# Mutating a minibinder against a bacteriophage protein

The starting design is a helical minibinder of 76 residues that rests three of its helices against its target, a bacteriophage protein. None of these binders has been made or assayed, so all structures and binding effects are predictions.

Target sequence: MSKQVQILLSRPLTVNLGTDEHGRAITVKLQAGLQSVEQEVAENWFVKAHCQELTQEDVENGELQKQVEQLQGDLKILQEQSDEATKTIEKLKGDVQEKDKEISDLKIQLAKAQAPESKPKEAPKAKEQPKEA

Starting binder sequence: SREARRALRAMRRQLRRDVREEPAIARRLRRVFRESPARRRQFERIIRDLAGGEGAEREVRSFMREFDAMIAAADQ

Backbone model:
């Protein structure tokens, strides 16, 4: 990927870069204003003559734009992490509800086994185990 | 070639227009060529290549004479 350089052109500009292998003119058309171009174009003497100086404000705006792009990327990552955390929390809440239900069911079963007057589990008390020789 | 000569004429018109509307362009070009005579020679080579054929050298001299005049006028 070619290195891109920011330039500020005072007006639209057609740049002659020379001729190709066949002697045909190589031209590039550039628009006025702030734009990114390949370094080879930015170093062209005709382009440099049409470039306005970047002010301190222009430099600061470029740095701020980079920061905005970085922060937007960071925000996207954090949002994705937040979404995953939310999913995990909801799963854990569900797990806790399931465990609470299991605990409640076990407490009922325990109460039934300890209550003398409730219908006992009706398990026969006699275990007829054949005696094997 | 015809395309190359058309590009040369367009470049000459563009330069005249740009300097007329923004004389600082001429001053910047003067500075560039003063600081780098090699770039002035490159400019002349591009003109010669675009003009092509017999008479290319005459075209270079004509172009550069007009260019130097534009620069001189911009200093006024």
């Amino acid at each position: 990927m070619s290195k891109q350089v920011q330039i500020l052109l005072s007006r639209p500009l057609t740049v002659n870069l020379g001729t190709d292998e066949h002697g045909r003119a190589i031209t590039v058309k550039l628009q006025a204003g702030l734009q990114s171009v390949e370094q080879e174009v930015a170093e062209n003497w005709f382009v440099k003559a049409h470039c306005q100086e970047l002010t301190q404000e222009d430099v600061e705006n470029g740095e701020l734009q980079k920061q905005v792009e970085q922060l937007q990327g960071d925000l996207k990552i954090l949002q994705e992490q937040s979404d995953e955390a939310t999913k995990t929390i909801e799963k854990l809440k569900g797990d806790v509800q399931e465990k609470d239900k299991e605990i409640s069911d076990l407490k009922i079963q325990l109460a039934k086994a300890q209550a003398p007057e409730s219908k006992p589990k009706e398990a026969p008390k006699a275990k007829e185990q054949p005696k094997e020789a | 070639s015809r395309e190359a000569r058309r590009a040369l004429r367009a470049m000459r018109r563009q330069l005249r227009r740009d300097v007329r509307e923004e004389p600082a362009i001429a001053r910047r070009l003067r500075r560039v060529f003063r600081e780098s005579p090699a770039r002035r020679r490159q400019f002349e080579r591009i003109i010669r290549d675009l003009a092509g054929g017999e008479g290319a050298e005459r075209e270079v001299r004509s172009f550069m004479r007009e260019f130097d005049a534009m620069i001189a006028a911009a200093d006024q």

In the binder's first helix, M11 and Q14 lie along a target strand, while D18, E21 and the loop residue E22 gather around target R11. The second helix covers target W45, A49 and H50, and the third reaches target W45, N16 and A25.

Every mutation is in the binder. Each mutant is built from, and compared with, the parent sequence, meaning the best design so far.

## D18Q and L29T

Problem: D18 forms a salt bridge with target R11 and a hydrogen bond with target H50, while L29 rests on target W45 and A49. What do D18Q and L29T do?

Solution: The pair is predicted to be deleterious, and no reliable pose emerges. Losing the charge, shrinking the hydrophobic side chain, or both could be responsible.

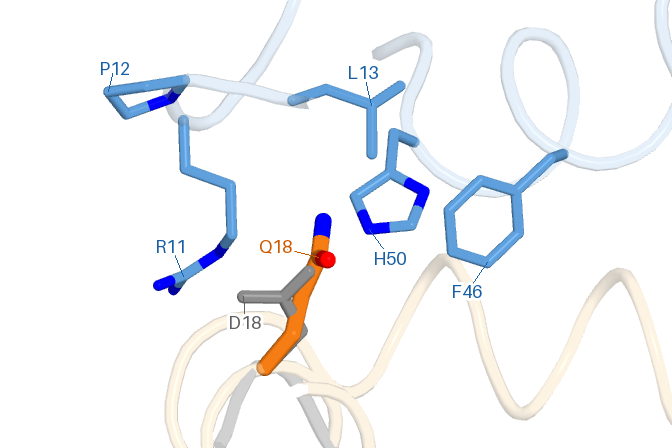
D18Q overlaid on the parent's pose, with the old side chain gray, the new one orange, and target residues, including R11 and H50, blue. In every panel, a dashed line is a polar contact in that particular model; the description keeps to bonds found in a majority of the models.

## M11H and I46S

Problem: M11 lies against target N16, which I46 only grazes. How does a mutant with M11H and I46S fare?

Solution: The modelled interaction gets weaker, and the binder's placement is uncertain. A rigid ring at 11 or a shorter side chain at 46 may fit the strand less well.

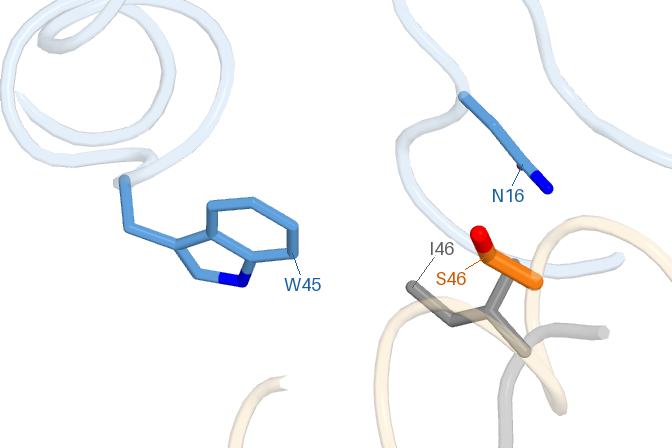
I46S beside target N16 and W45.

## M11H and E22W

Problem: M11 contacts target N16, and E22 hydrogen-bonds to target S10 and pairs with target R11. What if M11H comes with E22W?

Solution: This is predicted to be harmful. With no dependable structure the cause is unclear, though histidine at 11 is common to this mutant and the previous one.

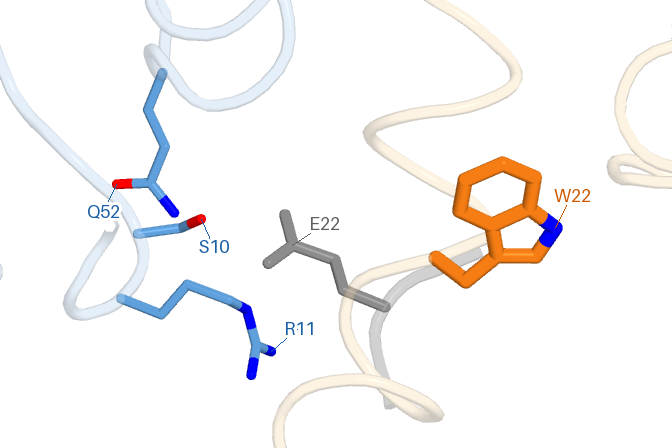
E22W overlaid on the parent's pose near target S10, R11 and Q52.

## R28L

Problem: R28, in the second helix, leans on target A49 and hydrogen-bonds to its backbone. What follows from R28L?

Solution: The mutation is predicted to be deleterious and leaves the pose unresolved. Leucine's side chain cannot donate a hydrogen bond, which suggests that the link to the backbone matters.

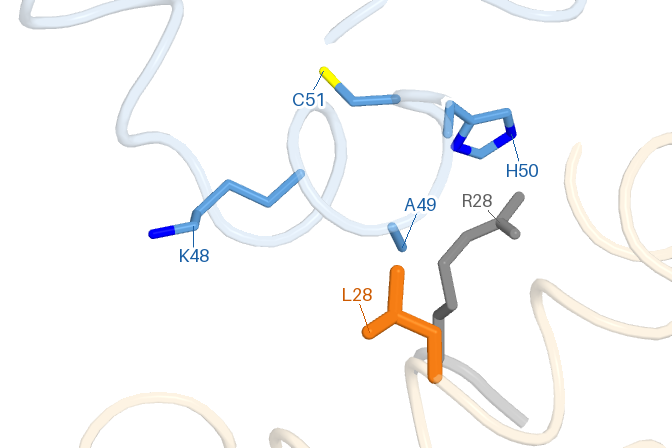
R28L overlaid on the parent's pose beside target K48 through C51.

## R39S

Problem: R39, in the third helix, brushes target E43 and W45. What is the effect of R39S?

Solution: It is predicted to be beneficial, and R39S enters the parent sequence. Both S39 and binder V32 now pack against target W45. Removing a long, little-used side chain may let the helices settle around the tryptophan.

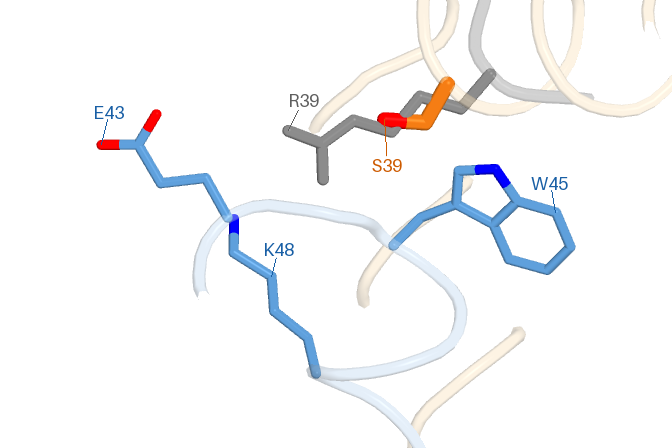
R39S with target E43, W45 and K48.

## A7H and Q14T

Problem: A7 lightly touches target N16 and A25. Q14 hydrogen-bonds to the backbone of target T14 and rests on target F46. What happens with A7H and Q14T?

Solution: The modelled interaction gets much weaker, with no trustworthy pose. Histidine may crowd the strand, or threonine may be too short to reach its backbone.

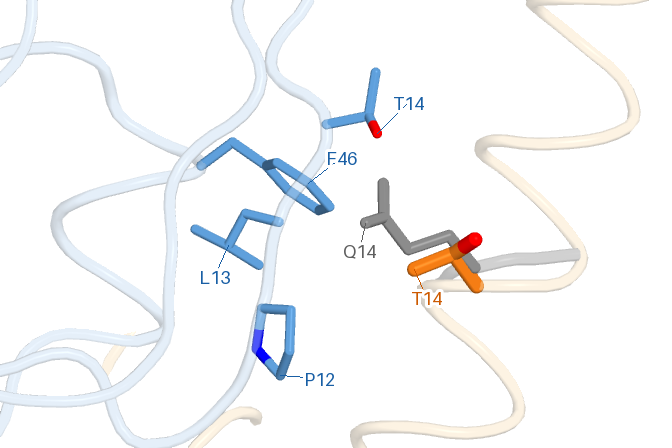
Q14T near target P12, L13, T14 and F46.

## E21R and L29Q

Problem: E21 makes a salt bridge with target R11, and L29 covers target W45 and A49. How do E21R and L29Q compare with the parent sequence?

Solution: Together they are predicted to be harmful. The new contacts are unknown, but repulsion from target R11 and a polar amide on a hydrophobic patch are both plausible costs.

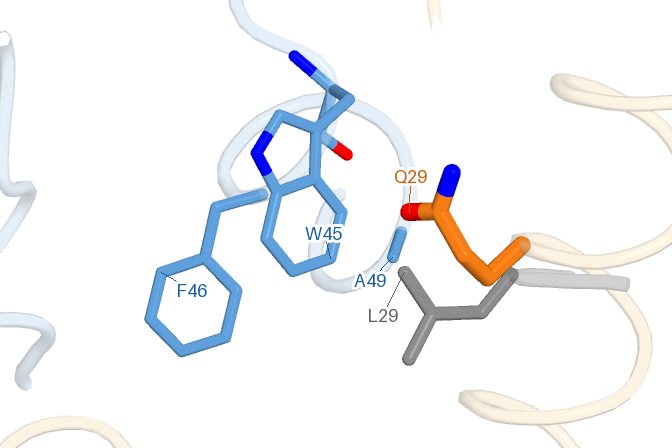
L29Q with target W45, F46 and A49.

## R28Y and S39F

Problem: R28 bonds to the backbone of target A49, and S39 sits against target W45. What comes of the aromatic mutations R28Y and S39F?

Solution: They are predicted to be strongly deleterious, and the binder cannot be placed reliably. Tyrosine may forfeit the backbone bond, while phenylalanine returns bulk to a position where trimming seems to help.

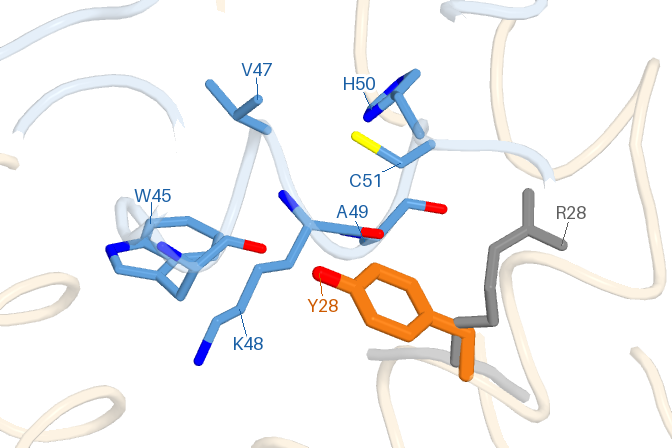
R28Y overlaid on the parent's pose near target K48, A49 and C51.

## E21P and S39D

Problem: E21 pairs with target R11 from the end of the first helix, and S39 touches target W45. What do E21P and S39D bring?

Solution: A much weaker modelled interaction results, without a settled pose. Proline removes a charge and may distort the helix, and aspartate may be costly to bury beside tryptophan.

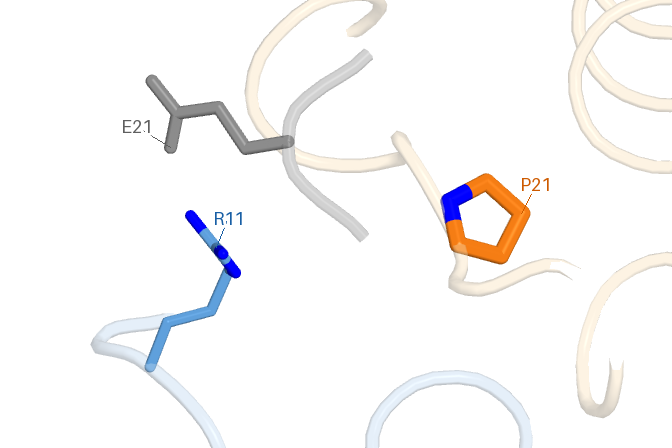
E21P overlaid on the parent's pose beside target R11.

## Q14L

Problem: Q14 touches target F46 and bonds to the backbone of target T14. What does Q14L do alone?

Solution: It is predicted to be very harmful. No clear pose is available, but leucine is close to glutamine in size, so the missing amide is the likely cause.

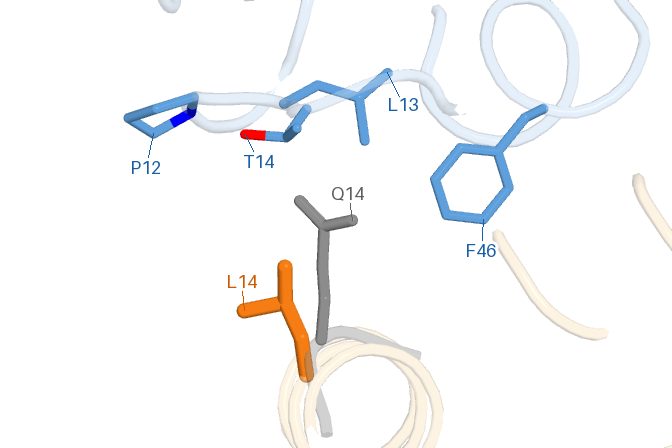
Q14L overlaid on the parent's pose near target T14 and F46.

## S1A and E21R

Problem: S1 hydrogen-bonds to the backbone of target G23, and E21 pairs with target R11. How does the binder respond to S1A and E21R?

Solution: Its modelled interaction gets weaker and its position uncertain. Both mutants carrying E21R fall behind, consistent with repulsion from target R11, although neither isolates that mutation.

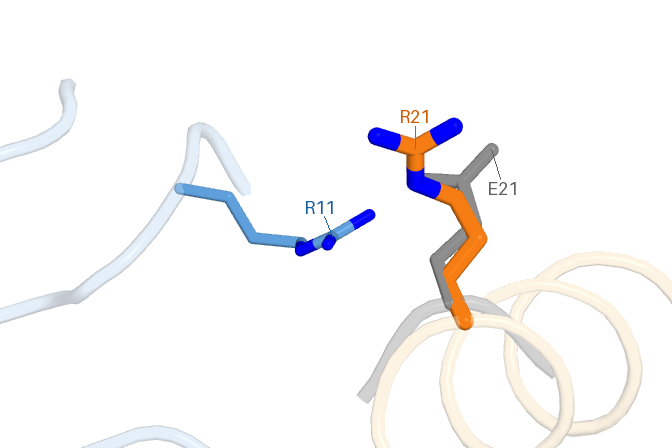
E21R and target R11.

## Q14Y

Problem: Q14Y puts an aromatic ring in place of the amide that meets target F46 and the backbone of target T14. What is the result?

Solution: The prediction is strongly deleterious, with no credible pose. Tyrosine, leucine and, in a double mutant, threonine all fare poorly here, suggesting that the site needs glutamine's combination of reach and hydrogen bonding.

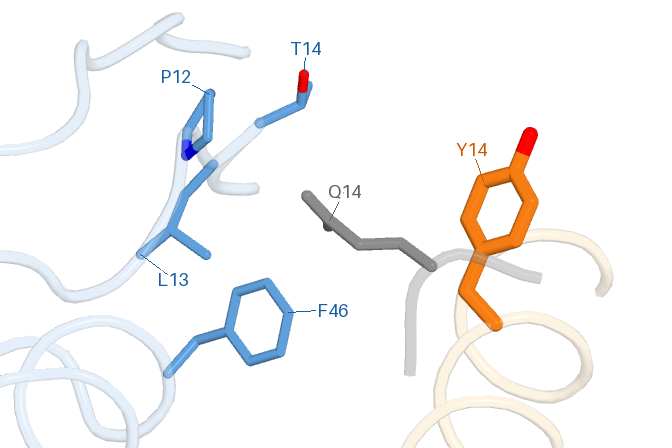
Q14Y with target P12, L13, T14 and F46.

## E3D and M11Q

Problem: E3 skims target R24 and A25, and M11 packs against target N16. What changes with E3D and M11Q?

Solution: The modelled interaction gets much stronger, and both mutations are carried forward. D3 hydrogen-bonds to the backbone of target A25, while Q11 bonds to target N16 and lies against target W45 and F46. Binder L15 and D18 gain packing with target F46 and H50, respectively. Binder V32 shifts from target W45 to K48, and binder S39 loses its packing against that tryptophan. The added hydrogen bonds may anchor the first helix, though the credit cannot be divided.

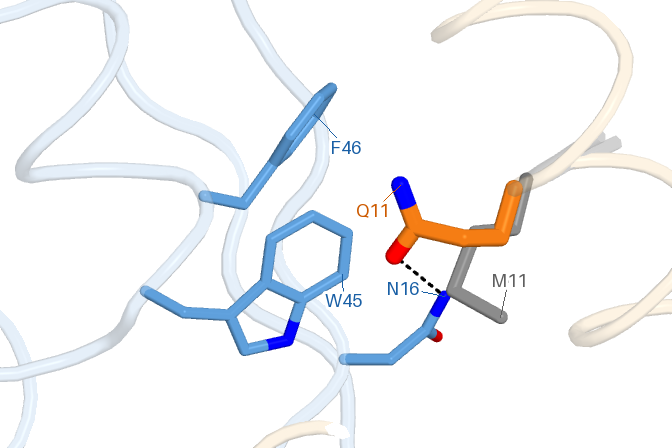
M11Q among target N16, W45 and F46.

## E22A and Q42Y

Problem: E22 engages target S10 and R11, and Q42 hydrogen-bonds to the backbone of target W45. Where do E22A and Q42Y lead?

Solution: This mutant is predicted to be very harmful to binding, and its geometry is unresolved. Alanine gives up polar contacts, and tyrosine may not fit where glutamine reaches the backbone. Neither effect is isolated.

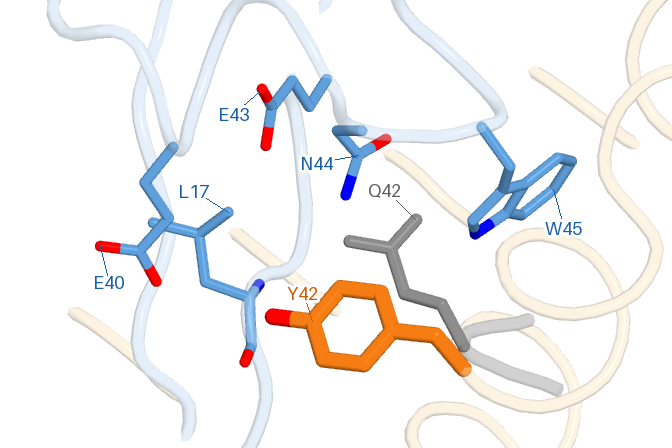
Q42Y overlaid on the parent's pose near target E43, N44 and W45.

## D18E and R28F

Problem: D18 bridges target R11 and H50, and R28 bonds to the backbone of target A49. What about D18E with R28F?

Solution: The modelled interaction becomes far weaker, leaving no reliable contacts to inspect. Phenylalanine, like leucine, lacks arginine's hydrogen-bond donors. Glutamate keeps the charge at 18 but may overshoot its partners.

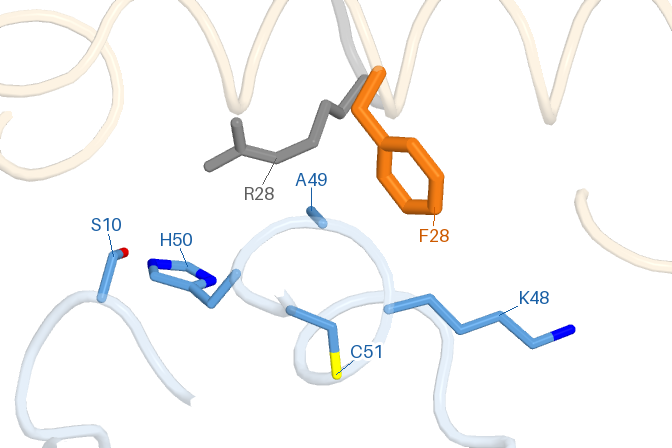
R28F overlaid on the parent's pose near target A49, H50 and C51.

## Q11M and I46Q

Problem: Q11 bonds to target N16 and touches target W45 and F46, while I46 rests on target N16 and L17. How do Q11M and I46Q perform?

Solution: The pair is predicted to be deleterious. M11 packs against target N16 and W45, Q46 hydrogen-bonds to target W45 and the backbone of target N16, and binder D3 gains contact with target R24. These gains apparently fail to repay the lost bond at 11 or the lost hydrophobic packing at 46.

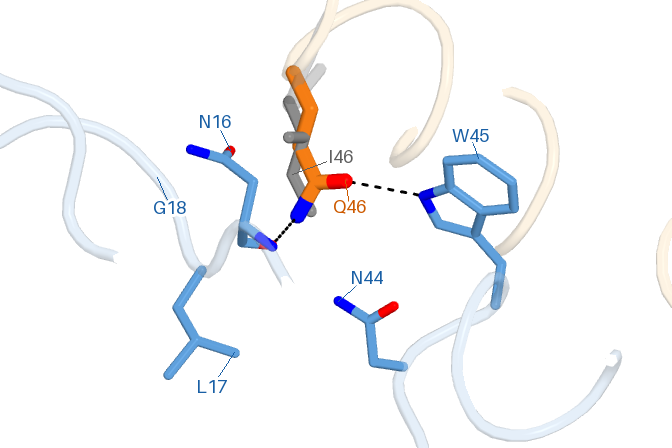
I46Q with target N16, L17 and W45.

## F43A and D49Q

Problem: F43 lies against target W45, and D49 scarcely reaches target G18 and T19. What do F43A and D49Q do in the third helix?

Solution: They are predicted to be helpful, and both join the parent sequence. A43 still touches target W45, and Q49 hydrogen-bonds to the backbone of target T19. Binder A7 gains a backbone hydrogen bond with target N16, binder Q11 packs against that same residue, and binder Q14 bonds to the backbone of target P12. Less bulk at 43, longer reach at 49, or both may seat the binder more snugly.

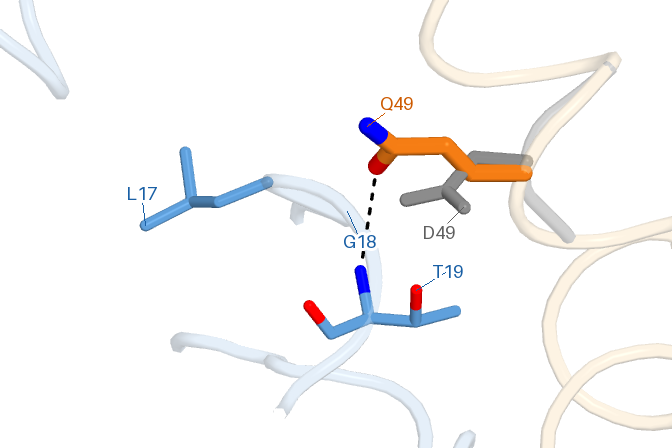
D49Q beside target L17, G18 and T19.

## E22K and A43M

Problem: E22 bonds to target S10 and pairs with target R11, while A43 contacts target W45. What is the effect of E22K and A43M?

Solution: The combination is predicted to be about neutral, so the parent sequence stays. K22 makes no lasting target contact, M43 packs against target W45, and binder Q49 gains contact with target G18. Binder Q11 loses packing with target N16 and F46, and binder Q14 loses its bond to target P12. The contacts do not explain so little change: E22 may be dispensable, or methionine may compensate.

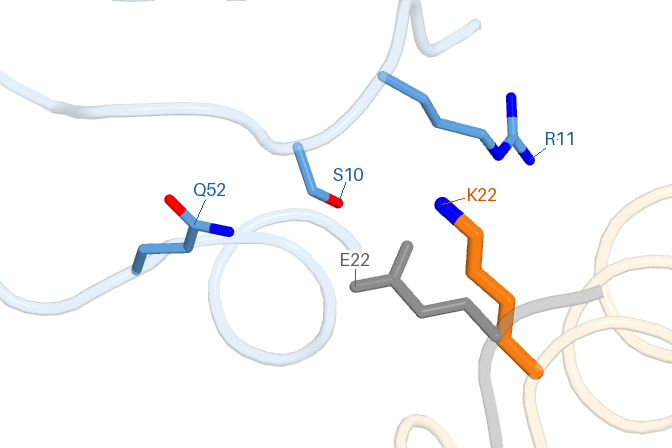
E22K near target S10, R11 and Q52.

## The resulting design

The best design carries E3D, M11Q, R39S, F43A and D49Q. Its interface is modelled with confidence, and its predicted interaction is much stronger than that of the starting design.

Final binder sequence: SRDARRALRAQRRQLRRDVREEPAIARRLRRVFRESPASRRQAERIIRQLAGGEGAEREVRSFMREFDAMIAAADQ

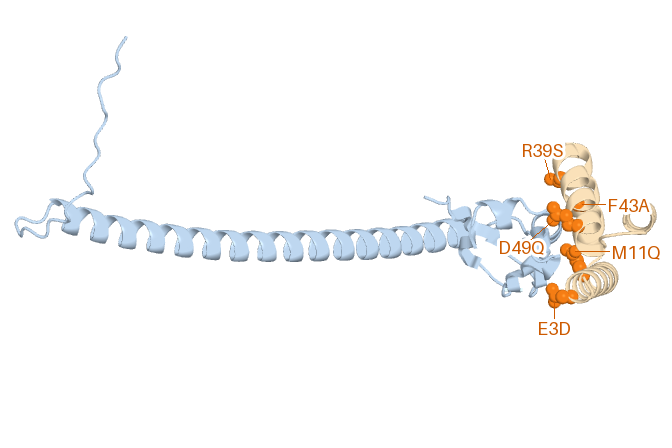
The final complex, with the target pale blue, the binder pale orange, and side chains that differ from the start as orange spheres.

## What this target wants from a binder

The predictions favor polar side chains that reach the target's exposed backbone. The clearest cases are binder Q14, at target P12 and T14, and binder R28, at target A49 and C51. Double mutants lend support to binder D3, Q42 and Q49 in the same role, and to binder Q11, which bonds to target N16 while touching target W45 and F46.

Around target R11, the models favor acidic residues at binder positions 18 and 21, with a less certain need at 22. Hydrophobic binder residues supply much of the packing: L15 meets target F46, I46 meets target N16 and L17, and L29, F33 and F67 surround target W45. Nearby, a small serine suits binder position 39, and alanine suffices at 43.

The predictions argue most directly against leucine or tyrosine at binder position 14 and leucine at 28. On the weaker evidence of paired mutations, they also discourage histidine at 11, arginine or proline at 21, aromatic rings at 28, 39 or 42, and polar replacements at 29 and 46.